Interviewer: The target is a PadR family transcriptional regulator from Candidatus Bathyarchaeota archaeon: MSGEERLVKATIRGLSRAIILWLLLGEGMSGYKLTKEMRRITGQPYTPGVIYPLLYELEEKRLIIGEWMQKGRRKLKHYSITDEGRKVLNNIRGALEKPIKDLLMDLIE

The starting nanobody, numbered sequentially along its chain, is: QVQLVESGGGLVQAGGSLRLSCAASGSISSILFMGWYRQAPGKQREVVATSWRVGILLYADSVKGRFTISRDNDKNTVDLQMNNLKPEDTADYYCRAFNYDGGGNPLDYWGQGTQVTVSS

Folding the sequences together gives this model.
């Protein structure tokens, strides 16, 4: 991976925690489903090695709750957003609101 | 305050189709996401499909390929086209809208529900 590709990847990964919280607003998900949806939504090559450390951090900060659920013969860890997670996501939304939003819109156009 | 009114439920034979509609009392263009959820007797409420403001659509695995969610910001509606219905789709279907208010508080709105019965 080139240094340029590494910088682009790091820039997009800086948003990963917010995107995870955002997706969990609508429904709880397993780490596997989160990895798939993150790939699909962002177009970036998210792997379990990238996603699970983020889930651990968010769970440690009590922004999400992981619960083991029986699925067939296997247990599956299912993550859901907490009230604190919804508040933190709103704080992130506020921090990105003007001028960061306008700057990014100007850059992408 | 957003009010949500569901319509379009009813009785249908297996393999048939129904279209559910959720009418919002105000503009939905700024609402973060809207979606359809369902609850069968004796089961927990589950997500069916969500439509996010940025154009992202999410579906439960059990309905992918059969159901289509659509948002119409001009009519302030969120519809669920349900094709190839199966008896296990029998449930009360609820519309949901989620946003934040100006102070950053979560606002979570639910409709009253519309019943779908799929007979074999």
């Amino acid at each position: 991976m080139s240094g340029e590709e590494r910088l682009v990847k790091a820039t997009i990964r800086g948003l990963s925690r917010a995107i995870i919280l955002w997706l969990l607003l609508g429904e709880g998900m397993s780490g596997y489903k989160l990895t798939k949806e993150m790939r699909r939504i962002t177009g970036q090559p998210y792997t379990p090695g990238v996603i699970y450390p983020l889930l651990y951090e968010l769970e440690e900060k009590r922004l999400i709750i992981g619960e083991w659920m029986q699925k067939g013969r296997r247990k599956l860890k299912h993550y859901s957003i907490t009230d604190e997670g919804r508040k933190v996501l709103n704080n992130i939304r506020g921090a990105l609101e003007k001028p960061i939003k306008d700057l990014l819109m100007d850059l992408i156009e | 305050q957003v009010q949500l009114v569901e319509s379009g439920g009813g009785l249908v034979q297996a393999g048939g189709s129904l279209r559910l509609s959720c009418a919002a009392s105000g503009s939905i263009s700024s609402i973060l996401f809207m979606g359809w959820y369902r609850q069968a007797p004796g089961k927990q409420r589950e997500v069916v499909a969500t439509s996010w403001r940025v154009g992202i659509l999410l579906y439960a695995d059990s309905v992918k390929g059969r159901f289509t969610i659509s948002r119409d910001n001009d009519k302030n509606t969120v519809d669920l086209q349900m094709n190839n219905l199966k008896p296990e789709d029998t449930a009360d279907y609820y519309c949901r809208a989620f946003n934040y208010d100006g102070g950053g508080n979560p606002l979570d709105y639910w409709g009253q529900g519309t019943q779908v019965t799929v007979s074999s």

Designer: However plausible, the structures and binding effects here are all computed, not measured.

Interviewer: Would Ile56→Trp, in the binder's CDR2 loop, be a gain or a loss for binding?

Designer: A predicted loss. Neither the starting nanobody nor this candidate can be placed reliably on the target, so no contacts explain why the bulkier side chain fares worse. The starting sequence remains the working design.

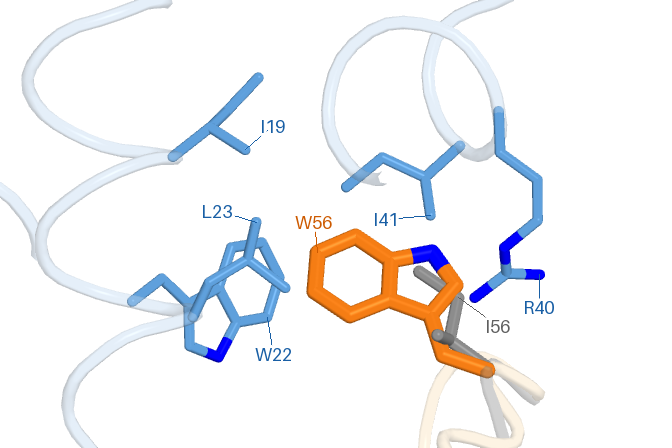
Ile56→Trp with target Trp22, Leu23 and Ile41, showing the old side chain in gray, the new one in orange and target residues in blue. Here and below, any dashes link polar atoms that lie close in one sampled model; some don't hold up in repeat predictions, and the text doesn't count them.

Interviewer: Does Leu58→Asn, also in CDR2, render the binder less effective?

Designer: Yes, less effective in the prediction. A hydrophobic side chain becomes a polar amide of similar size, but the binding geometry is uncertain with either, so I cannot point to a lost interaction.

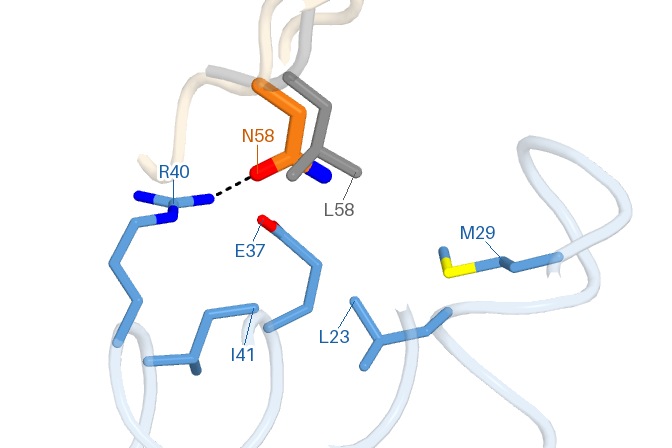
Leu58→Asn with target Leu23, Met29 and Glu37.

Interviewer: What is the expected binding outcome of Tyr100→Asp, in CDR3?

Designer: Probably diminished binding. The substitution trades a large aromatic ring for a short, negatively charged group. Again, neither version has a trustworthy placement from which to read a cause.

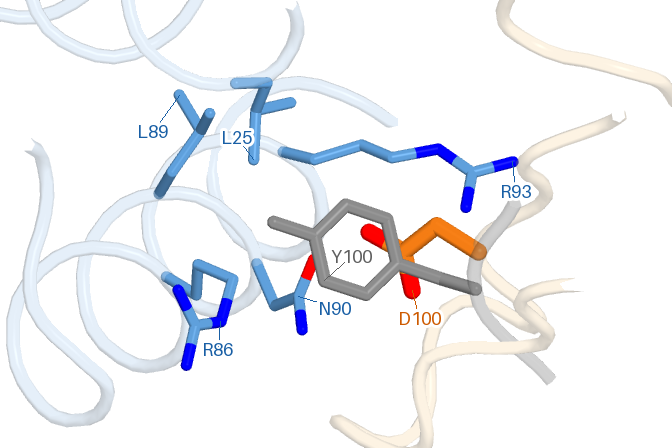
Tyr100→Asp with target Arg86, Asn90 and Arg93.

Interviewer: Would Phe33→Leu, in CDR1, make the binder better?

Designer: Probably, yes, and the modelled nanobody now takes up a well-defined position. Its Leu33 only grazes target Leu25 and Gly26, so direct contact hardly explains the gain. Perhaps removing the rigid ring lets the surrounding surface fit. This candidate becomes the working design.

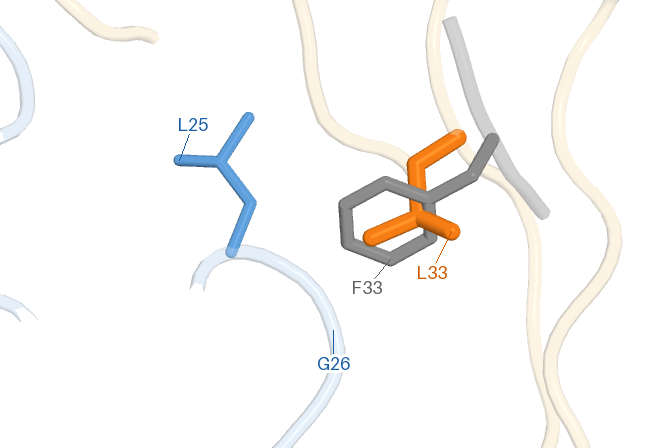
Phe33→Leu with target Leu25 and Gly26.

Interviewer: On that background, is Tyr100→Phe a gain or a loss?

Designer: A computed loss. The binder's Tyr100 hydrogen-bonds to the backbone of target Arg86 and lies against that residue, Asn90 and Arg93. Phenylalanine still meets target Arg86 and Asn90, but loses the hydrogen bond and the Arg93 contact. Since only the hydroxyl is removed, that group probably helps anchor the ring.

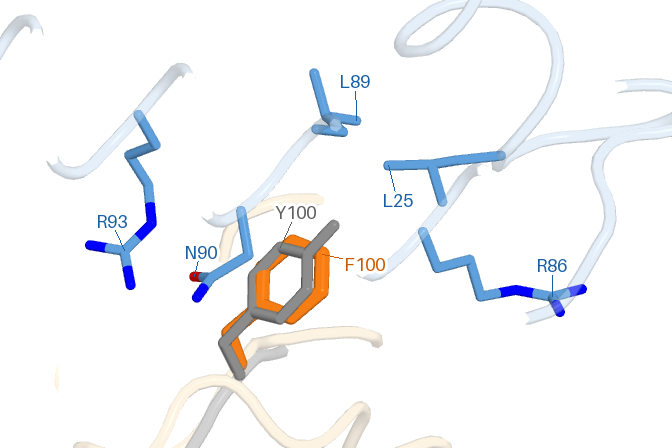
Tyr100→Phe with target Arg86, Asn90 and Arg93.

Interviewer: Does Tyr100→Arg leave the nanobody less effective at binding?

Designer: Yes, it is predicted to be far less effective. Tyrosine has a defined seat and a bond to the target backbone, whereas with arginine the whole complex becomes uncertain. A flexible, positively charged chain is probably a poor stand-in for the ring, especially beside target Arg86 and Arg93.

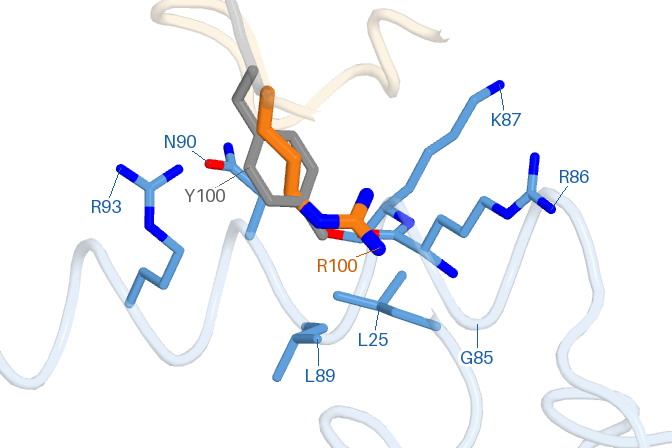
Tyr100→Arg, laid onto the earlier design's pose, with target Arg86, Asn90 and Arg93.

Interviewer: What outcome is expected from Arg96→Trp, in CDR3?

Designer: Probably much improved binding. The binder's Arg96 hydrogen-bonds to the backbone of target Leu25, while tryptophan only brushes target Leu25 and Gly26.

The wider interface shifts, though. Binder Leu32 and Leu33 now rest against target Trp22, and binder Thr50 takes over from framework Tyr37 in hydrogen-bonding to the backbone of target Gly26. Binder Trp52 and Leu58 lose their contacts with target Leu25 and Leu23, respectively. I infer that the benefit comes from this reseating more than from the new ring's own contacts. Trp96 joins Leu33 in the working design.

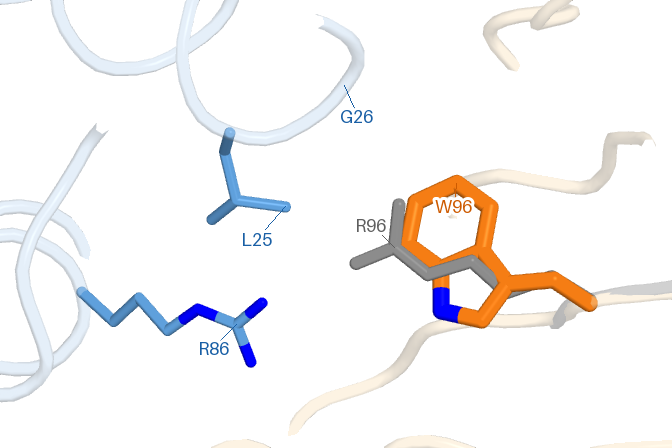
Arg96→Trp with target Leu25, Gly26 and Arg86.

Interviewer: Would Leu33→Val improve the binder?

Designer: Probably not; the prediction looks worse. Valine touches target Trp22 as leucine does. Binder Trp52 even gains a hydrogen bond to that residue's backbone, and binder Phe98 reaches target Arg86. The contacts do not explain the loss, though the shorter side chain may fit less snugly.

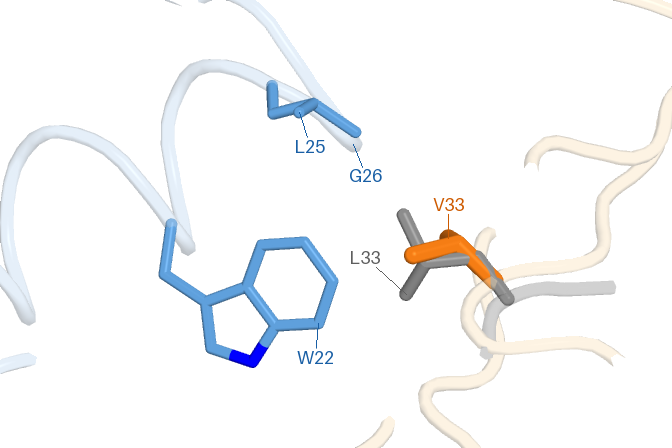
Leu33→Val with target Trp22, Leu25 and Gly26.

Interviewer: Would Tyr100→Asn be a gain or a loss for binding?

Designer: A large predicted loss. In the working design, the tyrosine bonds to the backbone of target Arg86 and leans on target Asn90 and Arg93. With asparagine, no dependable arrangement emerges. An amide can form hydrogen bonds too, but it probably lacks the reach and flat surface this site needs.

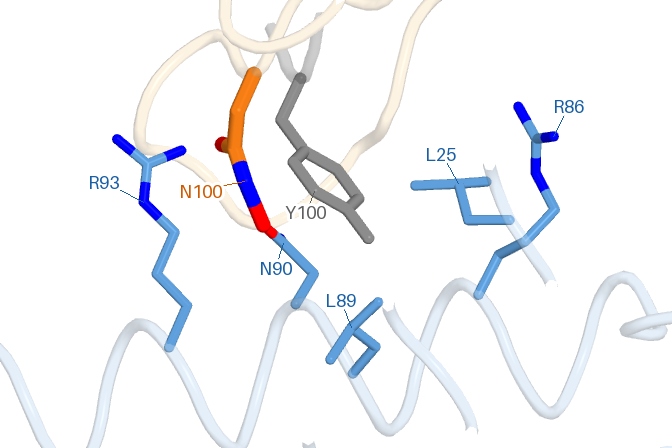
Tyr100→Asn with target Arg86, Asn90 and Arg93.

Interviewer: Does Asp108→Glu, in CDR3, render the binder less effective?

Designer: Yes, far less effective as modelled. Both acids form a salt bridge with target Arg86, but glutamate is one carbon longer. Binder Leu32 and Leu33 come away from target Trp22, while binder Trp52 gains a hydrogen bond to its backbone, and binder Phe98 and Tyr100 settle against target Arg86. Accommodating the longer bridge may pull CDR1 off its hydrophobic partner, so conserving charge need not conserve fit.

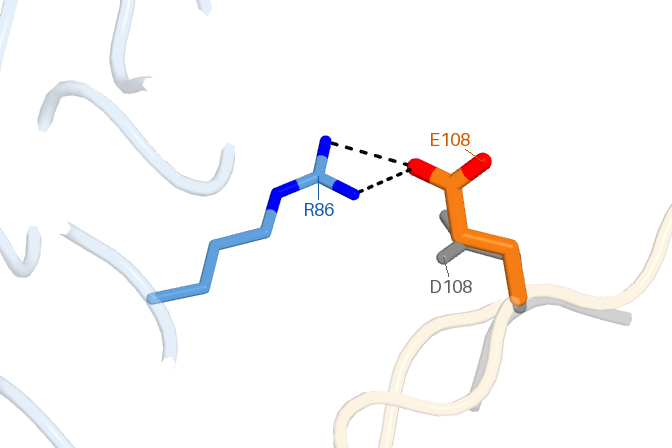
Asp108→Glu with target Arg86.

Interviewer: What is the expected effect of Phe98→Leu, in the same loop?

Designer: Probably greatly diminished binding. The phenylalanine spans target Trp22 and Leu25, whereas leucine reaches only Leu25. Binder Leu33 also loses target Trp22, and the salt bridge between the binder's framework Asp61 and target Lys71 disappears. The aromatic ring seems to hold this hydrophobic cluster together, with consequences farther along the interface.

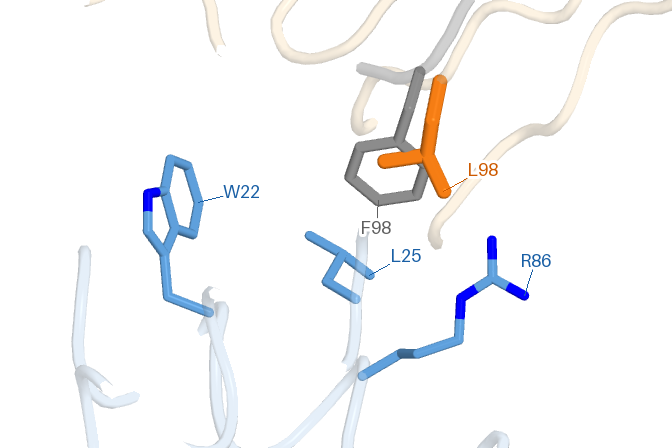
Phe98→Leu with target Trp22, Leu25 and Arg86.

Interviewer: Would Leu33→Pro make a better binder?

Designer: Probably not; it is computed to be worse. The side chain's contact moves from target Trp22 to Leu25, and binder Leu32 leaves Trp22 as well. Binder Val54 and Ile56 pick up that tryptophan, and binder Phe98 meets target Arg86, apparently without compensating. Proline has less reach than leucine and restricts the backbone, which may reshape CDR1.

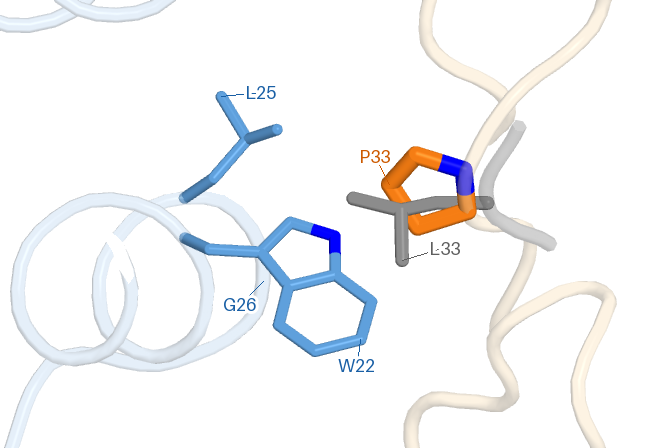
Leu33→Pro with target Trp22, Leu25 and Gly26.

Interviewer: Is Trp52→Phe, in CDR2, a gain or a loss?

Designer: A predicted gain. The tryptophan lies against target Trp22, Leu23 and Gly26. Phenylalanine keeps Trp22 and Leu23, while binder Leu58 takes up the contact with target Gly26. The smaller ring plausibly preserves the useful hydrophobic packing and lets its neighbour move closer. Phe52 is carried forward in the working design with Leu33 and Trp96.

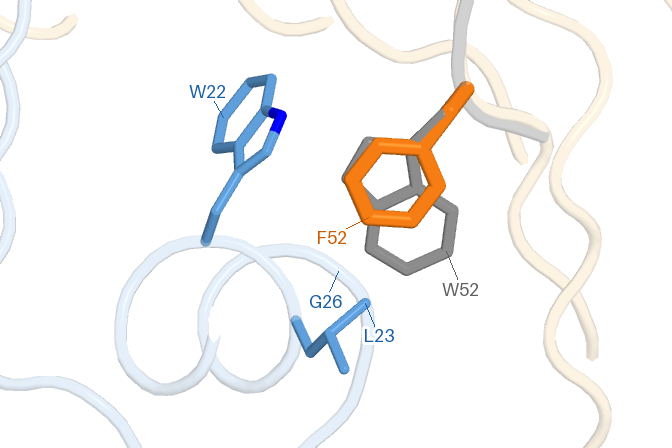
Trp52→Phe with target Trp22, Leu23 and Gly26.

Interviewer: Does Leu33→Gly make that design less effective?

Designer: Yes, much less effective by prediction. Leucine now contacts target Trp22 and Leu25, while glycine makes no lasting contact. Binder Phe52 shifts from target Leu23 to Leu25 and Gly26, binder Trp96 loses target Leu25, and binder Leu32 reaches target Arg93. Removing the side chain probably leaves a gap and loosens the loop, consistent with the milder losses for valine and proline.

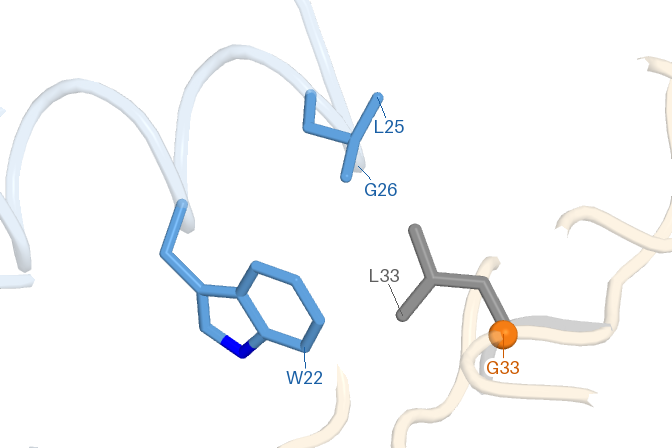
Leu33→Gly with target Trp22, Leu25 and Gly26.

Interviewer: What binding outcome is expected for Leu32→Lys, next door in CDR1?

Designer: Probably unchanged binding. Lysine keeps leucine's contact with target Trp22, presumably through its hydrocarbon stem, and adds one with target Arg93. That also brings positive charges close together, so the extra packing and the repulsion may cancel. The working design keeps Leu32.

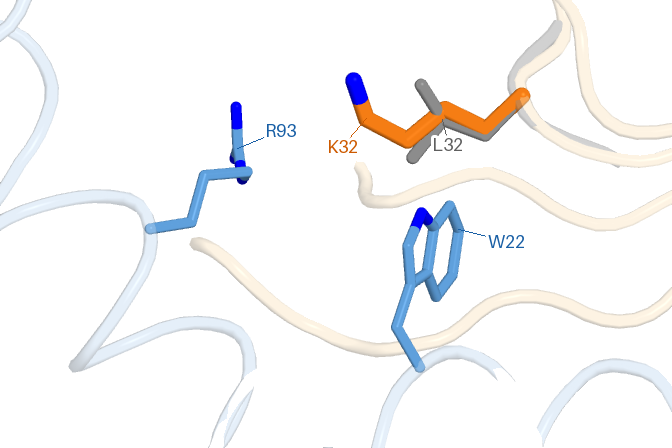
Leu32→Lys with target Trp22 and Arg93.

Interviewer: Would Gly104→Asp, in CDR3, make the binder better?

Designer: Probably not; the modelled result looks worse. Either residue only skims target Asn90, so local contacts offer little explanation. Elsewhere, binder Trp96 loses target Leu25 and binder Phe52 gains target Gly26. Glycine may permit a loop shape that aspartate disfavors.

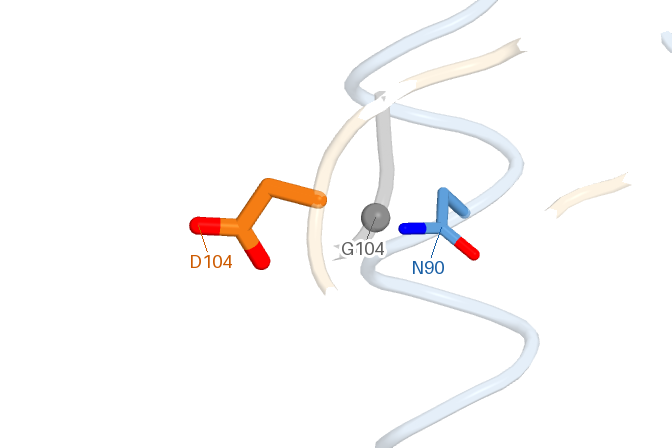
Gly104→Asp with target Asn90.

Interviewer: Would Leu58→Ala be a gain or a loss?

Designer: A large loss in predicted binding. The leucine nestles against target Gly26, Glu27 and Glu37, while alanine retains only a faint contact with Glu27. Even glutamates offer carbon stems to pack against, and a methyl group seems too short to use them. A need for nonpolar bulk would also fit the earlier loss with asparagine.

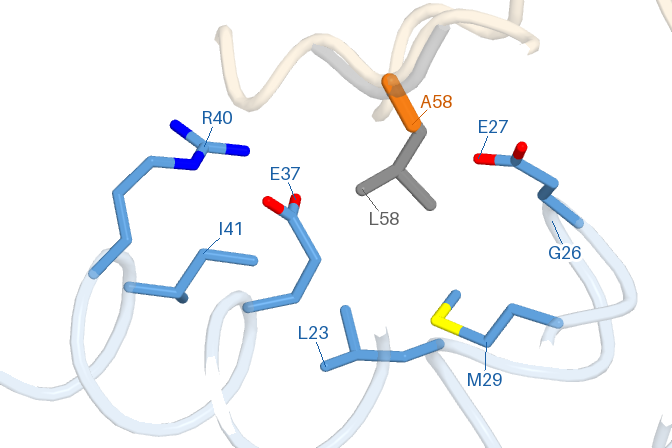
Leu58→Ala with target Gly26, Glu27 and Glu37.

Interviewer: Which design comes out best overall?

Designer: The one carrying Phe33→Leu + Trp52→Phe + Arg96→Trp. It is predicted to bind far better than the start, with a confidently modelled interface.

Its sequence is: QVQLVESGGGLVQAGGSLRLSCAASGSISSILLMGWYRQAPGKQREVVATSFRVGILLYADSVKGRFTISRDNDKNTVDLQMNNLKPEDTADYYCWAFNYDGGGNPLDYWGQGTQVTVSS

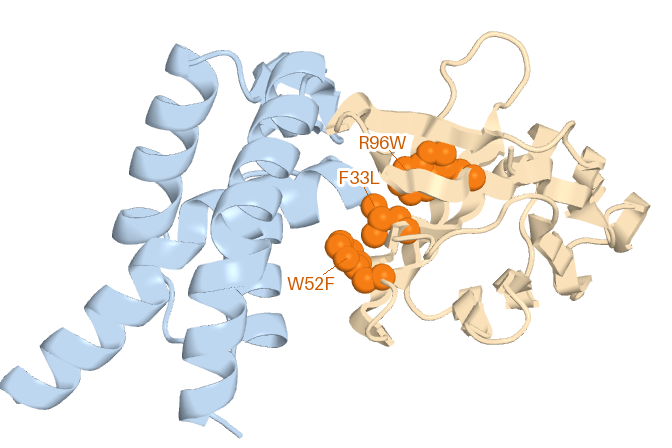
The whole final complex, with the target pale blue, the binder pale orange and the side chains from Phe33→Leu + Trp52→Phe + Arg96→Trp as orange spheres.

Interviewer: What does this target want from a binder?

Designer: The predictions favor a closely fitted hydrophobic surface over target Trp22, Leu23, Leu25 and Gly26. On the binder, that means a medium-sized leucine at 33, phenyl rings at 52 and 98, and tryptophan rather than arginine at 96. Leucine at 58 extends the packing to target Glu27 and Glu37, while binder position 32 accepts leucine or lysine.

Around target Arg86, Asn90 and Arg93, they favor precise polar geometry from CDR3: both the ring and the hydroxyl of Tyr100, and the short acid Asp108, with glycine kept at 104.

The modelled interface also includes interactions that no substitution probes directly. Binder Thr50 bonds to the backbone of target Gly26, the backbones of binder Leu57 and Tyr59 bond to target Arg40 and Lys33 respectively, and binder Asp61 forms salt bridges with target Lys33 and Lys71.

On the binder, the predictions argue against replacing Tyr100, lengthening Asp108, shrinking Leu33, Leu58 or Phe98, and assuming that bulk always helps, since the larger rings tried at 33, 52 and 56 all fare worse. New contacts alone are a poor guide, particularly when they come with CDR1 slipping off target Trp22.